# Mutations in a minibinder against a bacterial flavodoxin-like fold protein

The target was a bacterial flavodoxin-like fold domain-containing protein.

Target sequence: MSNPLVIVAHPDLSQSRINAKWIAALRQEPSIAVDDLYGRYPDEVIDVQAEQQRLASHERIVLQFPFHWYNCPPLLKKWLDVVLEHGWAYGHGGDALKGKQLGIAVSTWSKPEDYRKDGRYGRTMDELTSPFEVTALRVGMRYLPGFFLNGVGDIDDQQLAANALAYRAHVQQGERASR

Starting binder sequence: SKKEKEKKKEKTIEKAEKLLKEAFQEGNKKKKKEAKALFEAIVEAGEEELVLAFVVLANQAGGLLSFAPVVAKLEAQ

The predicted pose of the binder on its target:
């Protein structure tokens, strides 16, 4: 049974309607662990060993973040850089994450039609987030379908409730790989 | 039987995935109506596992928000 860990990386969590609703939905399931990265490291000094121990104890990891300039916020990037250490996550002897699942949950201001081949950006969300897919490949993790909510400024409460239900279900379902 | 019930759920999930893809990735209005009718039937039948599977698939297809009124019925009496 996978015990999902959701790592939330939002620099201003108290001001995010979407993020608050997503976290509330996740917490309706006690088996889902939720970790607030910016809240844990307000000085941006990451305890690498603590993070590695946390990752090691879960089979499914979901990185939850807003799209800032078509990428993740800086602290999540730093977390990836220092936590996915040579000799631990990859390289010689680095098999700690092998066989685990990695997914992302991303919210954007730009509308879903902007993220189409015929849209304003000419790129899909999957294409723009492909560095996370390659990261999963490099560390031996199975990459989950991304969970995307576009156009957050246009979402009413009923729509957000439906999205939050789907988000919790997505995190719980993941990919049921078993050995 | 339990095995037959699981097979039926799998077929419903496959049908939902195909309808949702055709509705929202190919822009087929007829398939959108069919997907809505299927979801309404799942909700009315009280099939919680299928409800959750449907909303995940709908989001993957890019159409989840179109179903918000049906999801709202789950929370109302």

Every structure and outcome described here was predicted by computer, and none was measured in a laboratory.

## Design 1: A68H

A68, in the binder's fourth helix, lay against Q158 and Q159 of the target, and this design replaced it with histidine. It scored far below its parent, the best design so far, which at this point was the starting sequence.

The prediction no longer placed the binder on the target with any confidence, so there were no new contacts to interpret. Alanine lets a helix approach its partner closely, and an imidazole ring probably needed more room than the target's glutamines left.

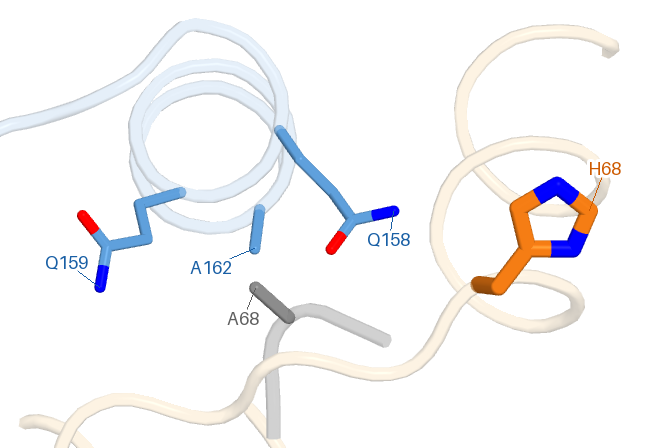
A68H, overlaid on the parent's pose near target Q158, Q159 and A162, with the old side chain in gray, the new one in orange and target residues in blue. Dashes in these pictures mark polar contacts in a single prediction; the description keeps to bonds found in a majority of the models.

## Design 2: L64V and L65N

Two neighboring leucines in the fourth helix changed together. L64, which had rested on target N163, became valine, and L65, which had rested on target Q159, became asparagine. The calculation strongly disfavored the pair.

No reliable binding mode emerged. Valine has a shorter reach than leucine, asparagine trades a nonpolar tip for an amide, and both are poorer helix formers. Lost packing or a less stable helix could explain the result, and either mutation could have been responsible.

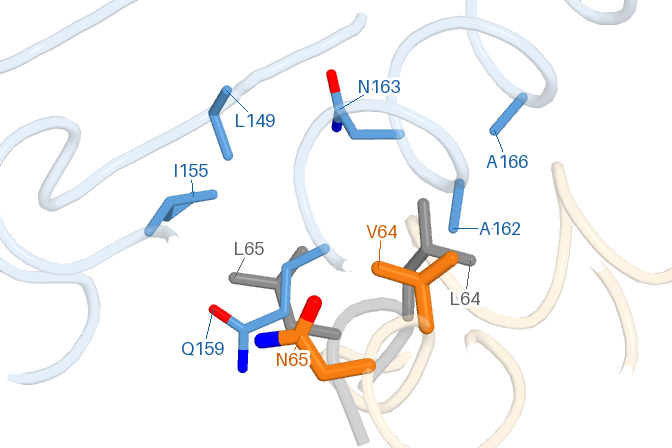
L64V and L65N, with target L149, I155, Q159, A162, N163 and A166.

## Design 3: N59Q and L65V

N59, in the binder's third helix, had packed against target F147. It was lengthened to glutamine, while L65, the partner of target Q159, was shortened to valine. This design was predicted to bind much more weakly than the parent.

Its position on the target was uncertain. Glutamine keeps the amide but moves it outward by a methylene, which may have spoiled the fit against the aromatic ring, and valine may have fallen short of Q159. The two effects could not be separated.

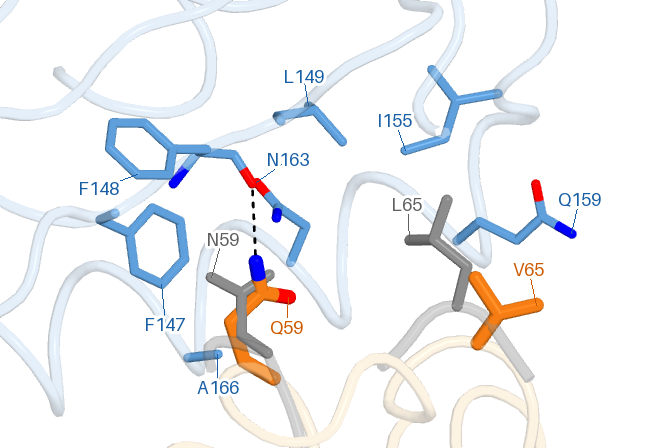
N59Q and L65V, near target F147, F148, L149, I155, Q159, N163 and A166.

## Design 4: L64A and A72T

This design cut L64, which touched target N163, down to alanine, and put threonine in place of A72, which touched target Q158. Together the mutations were computed to be highly unfavorable.

The complex had no well-defined arrangement. Alanine suits a helix but removes most of leucine's packing surface, while threonine adds a branch where only a methyl group had been. As in design 2, a smaller residue at 64 accompanied a large loss, although each time a second mutation could have caused it.

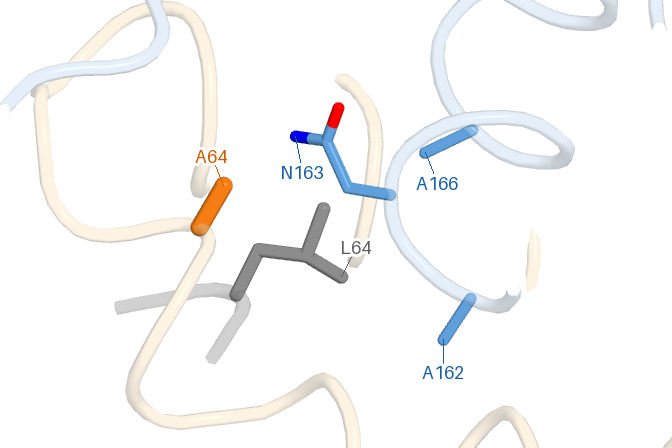
L64A, with target A162, N163 and A166.

## Design 5: V71A

V71, in the fourth helix, sat against target A162 and was the only residue changed, to alanine. The design scored far below the parent.

Removing two methyl groups was enough to leave the docking in doubt. Since alanine favors helices more than valine does, lost packing was a likelier cause than a weakened helix. A target alanine projects very little, so the binder probably had to supply the bulk that closed the gap.

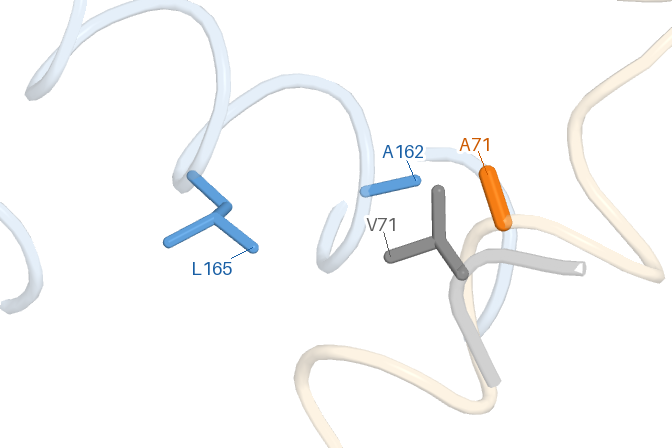
V71A, with target A162 and L165.

## Design 6: L52N and N59I

Both mutations fell in the third helix. L52, which had covered target L165 and A169, became asparagine, and N59, beside target F147, became isoleucine. Predicted binding was far weaker than the parent's.

The binder found no dependable placement. An amide at 52 would be a poor partner for a nonpolar patch. Isoleucine might seem a natural match for phenylalanine, but its branched shape may not have fitted where asparagine had. This design alone could not show which mattered more.

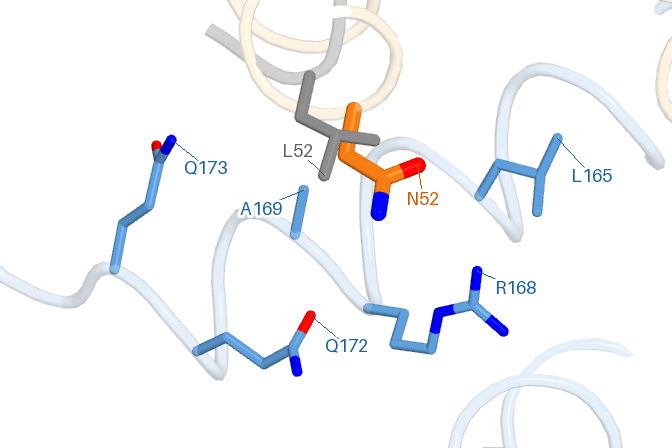
L52N, with target L165, R168, A169, Q172 and Q173.

## Design 7: L65M and A68G

Methionine replaced L65, next to target Q159, and glycine replaced A68, next to Q158 and Q159. The combination was heavily disfavored by the calculation.

The prediction did not settle on a trustworthy complex. Methionine is a fairly conservative substitute for leucine, though more flexible, whereas glycine removes the contacting methyl group and tends to loosen a helix. Glycine was thus a plausible culprit, but it was not tested alone.

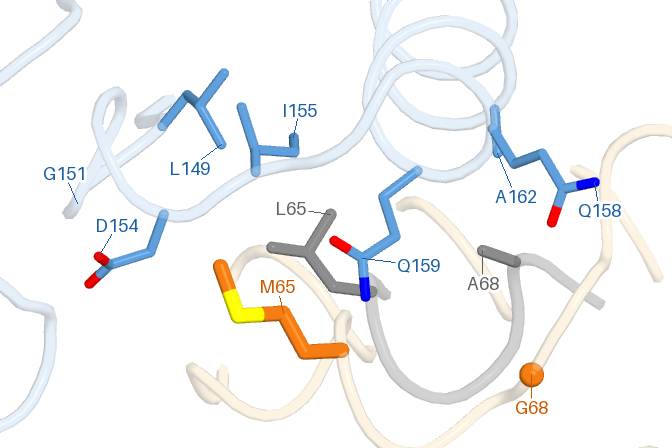
L65M and A68G, near target L149, G151, D154, I155, Q158, Q159 and A162.

## Design 8: A68P

Here A68, facing target Q158 and Q159, changed to proline with no other mutation. The substitution was computed to be very unfavorable.

No convincing bound structure remained. Proline lacks the backbone NH needed for helical hydrogen bonding, and its ring crowds the preceding turn. It probably distorted the fourth helix just where that helix met the target.

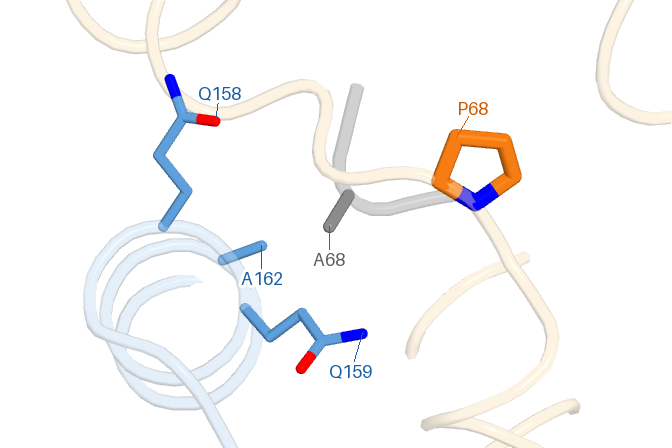
A68P, with target Q158, Q159 and A162.

## Design 9: L52N and A53L

L52, the contact for target L165 and A169, again became asparagine. This time its neighbor A53, which had only grazed target Q173, became leucine. The design scored below the parent.

N52 kept the contact with A169 but lost L165, and L53 packed against Q173. Elsewhere, binder V55 picked up target L165, V56 reached A177 and L64 reached A162. These additions did not make the design better, perhaps because a polar residue now occupied part of the nonpolar patch.

L52N could evidently coexist with a defined complex. The larger loss in design 6 may therefore have owed something to N59I, or A53L may have partly compensated here.

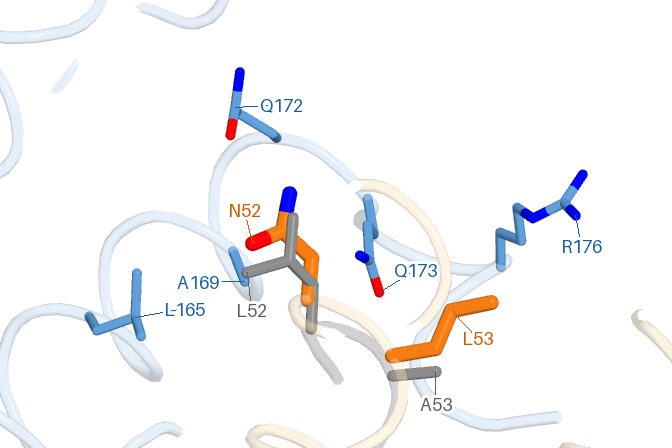
L52N and A53L, with target L165, A169, Q172, Q173 and R176.

## Design 10: L65F and A68E

Two residues in the fourth helix were enlarged. L65, against target Q159, became phenylalanine, and A68, against Q158 and Q159, became glutamate. The calculation placed this design far below the parent.

It gave no credible docking. The aromatic ring may have been too bulky, and glutamate brought both length and charge to a close contact. Although the blame could not be divided, the result agreed with the other variants at 68 in suggesting a need for a small, helix-friendly residue.

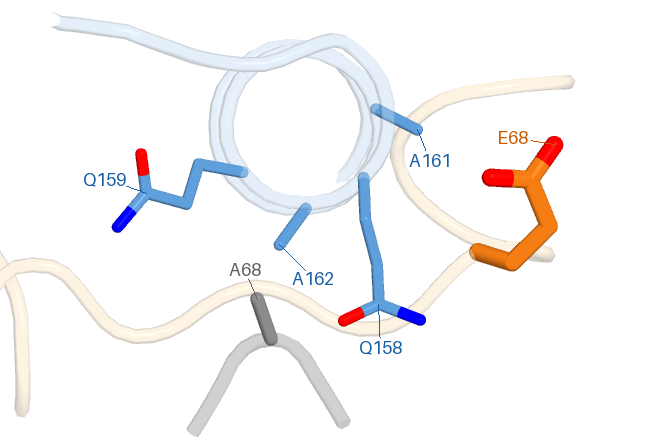
A68E, overlaid on the parent's pose near target Q158, Q159, A161 and A162.

## Design 11: Q60M

Q60, in the third helix, made only a glancing contact with P145 in a target loop. Replacing it with methionine was predicted to weaken binding greatly.

The binder's placement became unreliable, which so light a contact did not explain. The glutamine's polar end may have mattered to the binder's own structure or its exposure to solvent, but that remained a guess.

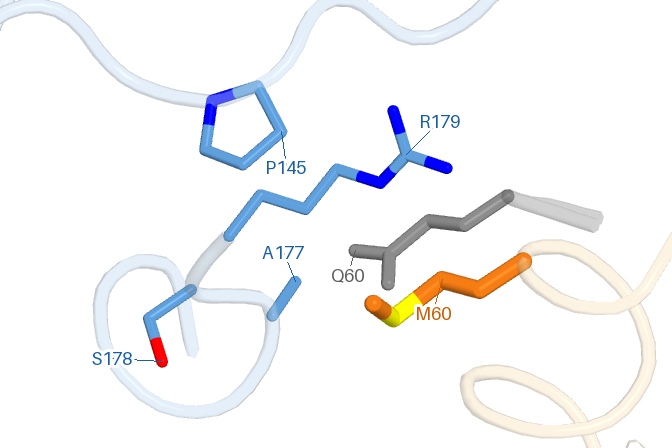
Q60M, with target P145, A177, S178 and R179.

## Design 12: V56T

V56, in the third helix, lay against target A169 and H170 and was exchanged for threonine. The calculation disfavored this mutation by a wide margin.

The predicted complex was too uncertain to yield contacts. Threonine has nearly the shape of valine, with a hydroxyl in place of one methyl, so polarity was the likely problem. Burying a hydroxyl without a good hydrogen-bond partner is costly.

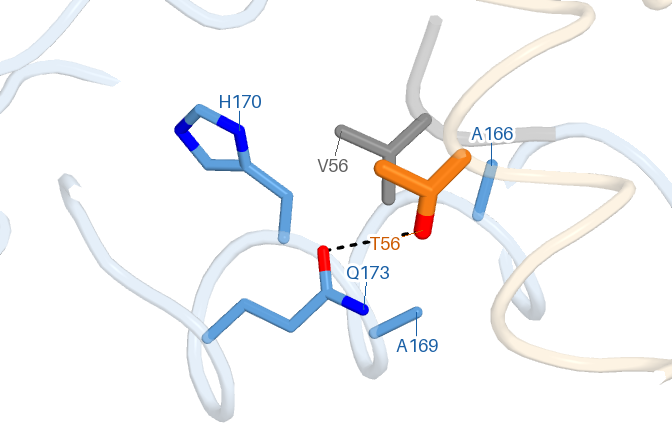
V56T, with target A166, A169, H170 and Q173.

## Design 13: V70I and E75Q

Neither V70 nor E75, both in the fourth helix, had a persistent contact with the target. They became isoleucine and glutamine, respectively. The design scored above the parent and took its place.

I70 still made no lasting target contact, but Q75 brushed target A161, and binder L64 gained a contact with A166. Removing the charge at 75 may have eased its approach to a nonpolar surface, while isoleucine may have improved packing within the binder. Neither mutation could be credited alone, and both were carried forward.

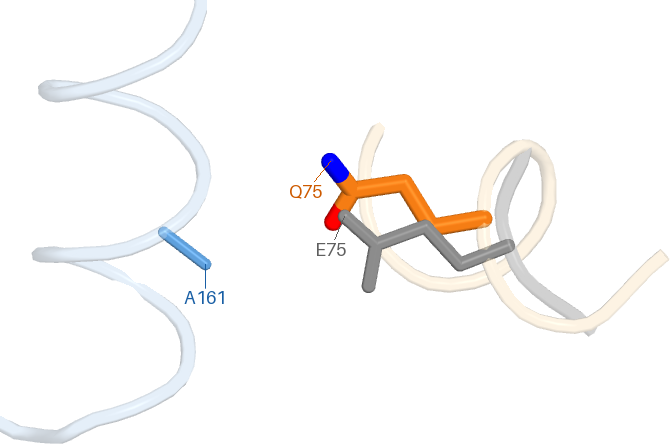
E75Q, with target A161.

## Design 14: K32R

K32, in the binder's second helix, had no regular contact with the target and was changed to arginine. The design scored about level with the new parent, and the mutation was not kept.

R32 did not engage the target either. Exchanging one long, positive side chain for another away from the interface probably left the important packing undisturbed.

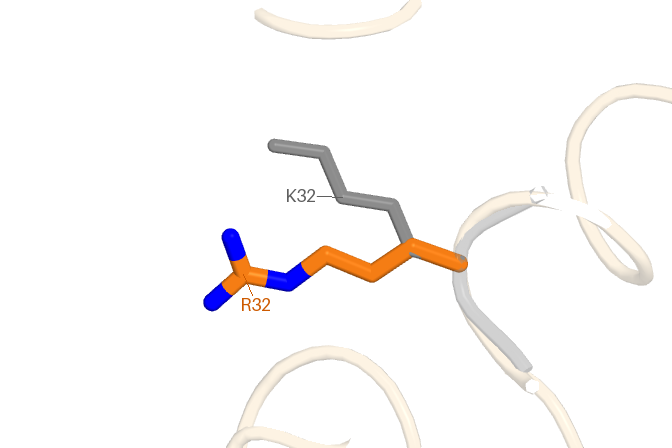
K32R, with no target residue near enough to be drawn.

## Design 15: V71I

V71, the residue against target A162, was enlarged to isoleucine. This design was predicted to bind more weakly than the parent, which kept its valine.

I71 still packed on A162, but its extra carbon brought no new partner. Taken with the much larger loss from V71A, this suggested a space closely matched to valine, which alanine underfilled and isoleucine crowded.

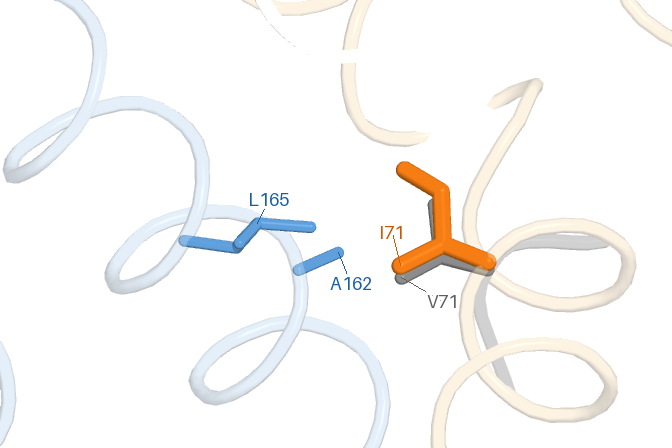
V71I, with target A162 and L165.

## Design 16: L74F

L74, near the end of the fourth helix, had not touched the target consistently. Its replacement by phenylalanine was computed to be favorable, and this design became the parent.

F74 packed against target L165, while the contact between binder L64 and target A166 disappeared. The ring probably spanned a gap that leucine could not, covering more of the nonpolar patch already used by L52. As the only mutation in this design, L74F could be credited with the gain.

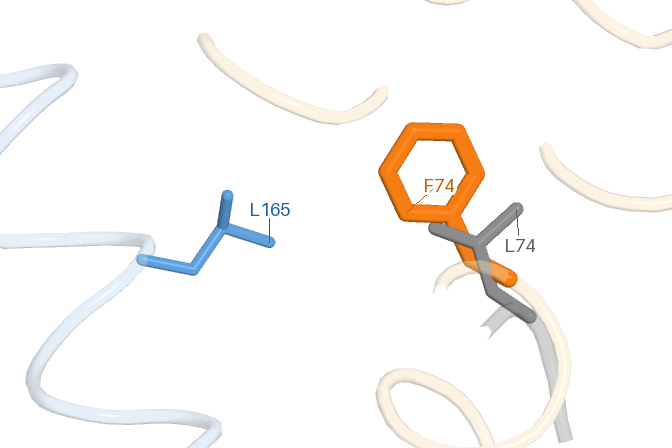
L74F, with target L165.

## Design 17: T12I and F39L

T12, in the binder's first helix, became isoleucine, and F39, in the second, became leucine. Neither original residue had a sustained target contact. The pair was favored by the calculation over the parent, and both mutations were kept.

The new side chains also stayed off the interface, but binder Q75 gained a hydrogen bond to the backbone of target A161. Repacking within the binder may have adjusted the position of the fourth helix. The contacts did not reveal how, or which mutation contributed.

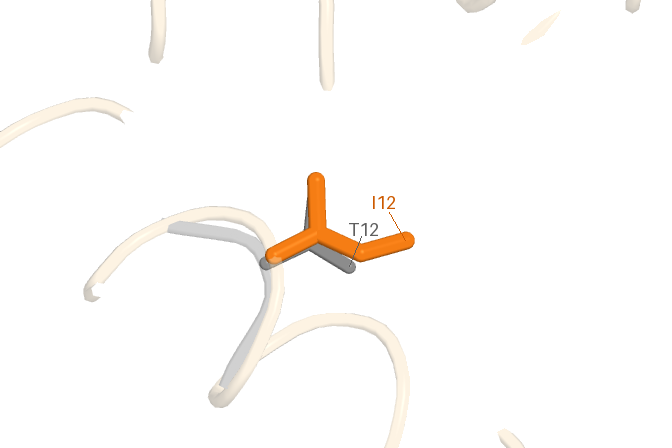
T12I, with no target residue near enough to be drawn.

## The final design

Design 17 was the best overall, carrying T12I, F39L, V70I, L74F and E75Q. It scored far above the starting binder, and its interface was predicted with confidence.

Final binder sequence: SKKEKEKKKEKIIEKAEKLLKEAFQEGNKKKKKEAKALLEAIVEAGEEELVLAFVVLANQAGGLLSFAPIVAKFQAQ

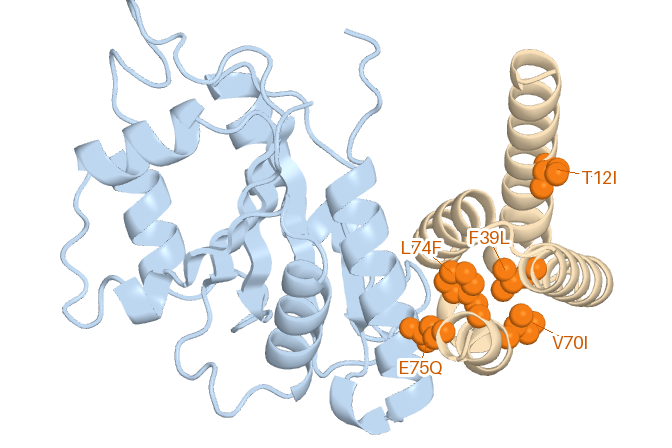
The final complex, with the target in pale blue, the binder in pale orange and the side chains that differ from the start as orange spheres.

## What the predictions favored against this target

The predictions favored close, largely nonpolar packing of the binder's third and fourth helices along the target helix spanning Q158 to Q173. In the third helix, L52 covered target L165 and A169, V55 met A166, V56 met A169 and H170, and N59 lay against the strand residue F147. In the fourth, leucines at 64 and 65 met target N163 and Q159, alanines at 68 and 72 sat close to Q158, and V71 fitted against A162. The clearest preferences were for a small helix former at 68, a nonpolar side chain at 56 and valine's size at 71. Positions 52, 59, 64, 65 and 72 were changed only in pairs, so their needs were less certain, and V55 was never varied.

The favored designs kept all those residues and extended the interface at the end of the fourth helix, with an aromatic ring at 74 on target L165 and a neutral amide at 75 that packed on A161 and L165 and hydrogen-bonded to the A161 backbone. Mutations away from the interface were also computed to help. The calculation argued against bulk or proline at 68, polar groups in the nonpolar contacts, resizing V71, and putting methionine at 60, however light the original contact there appeared.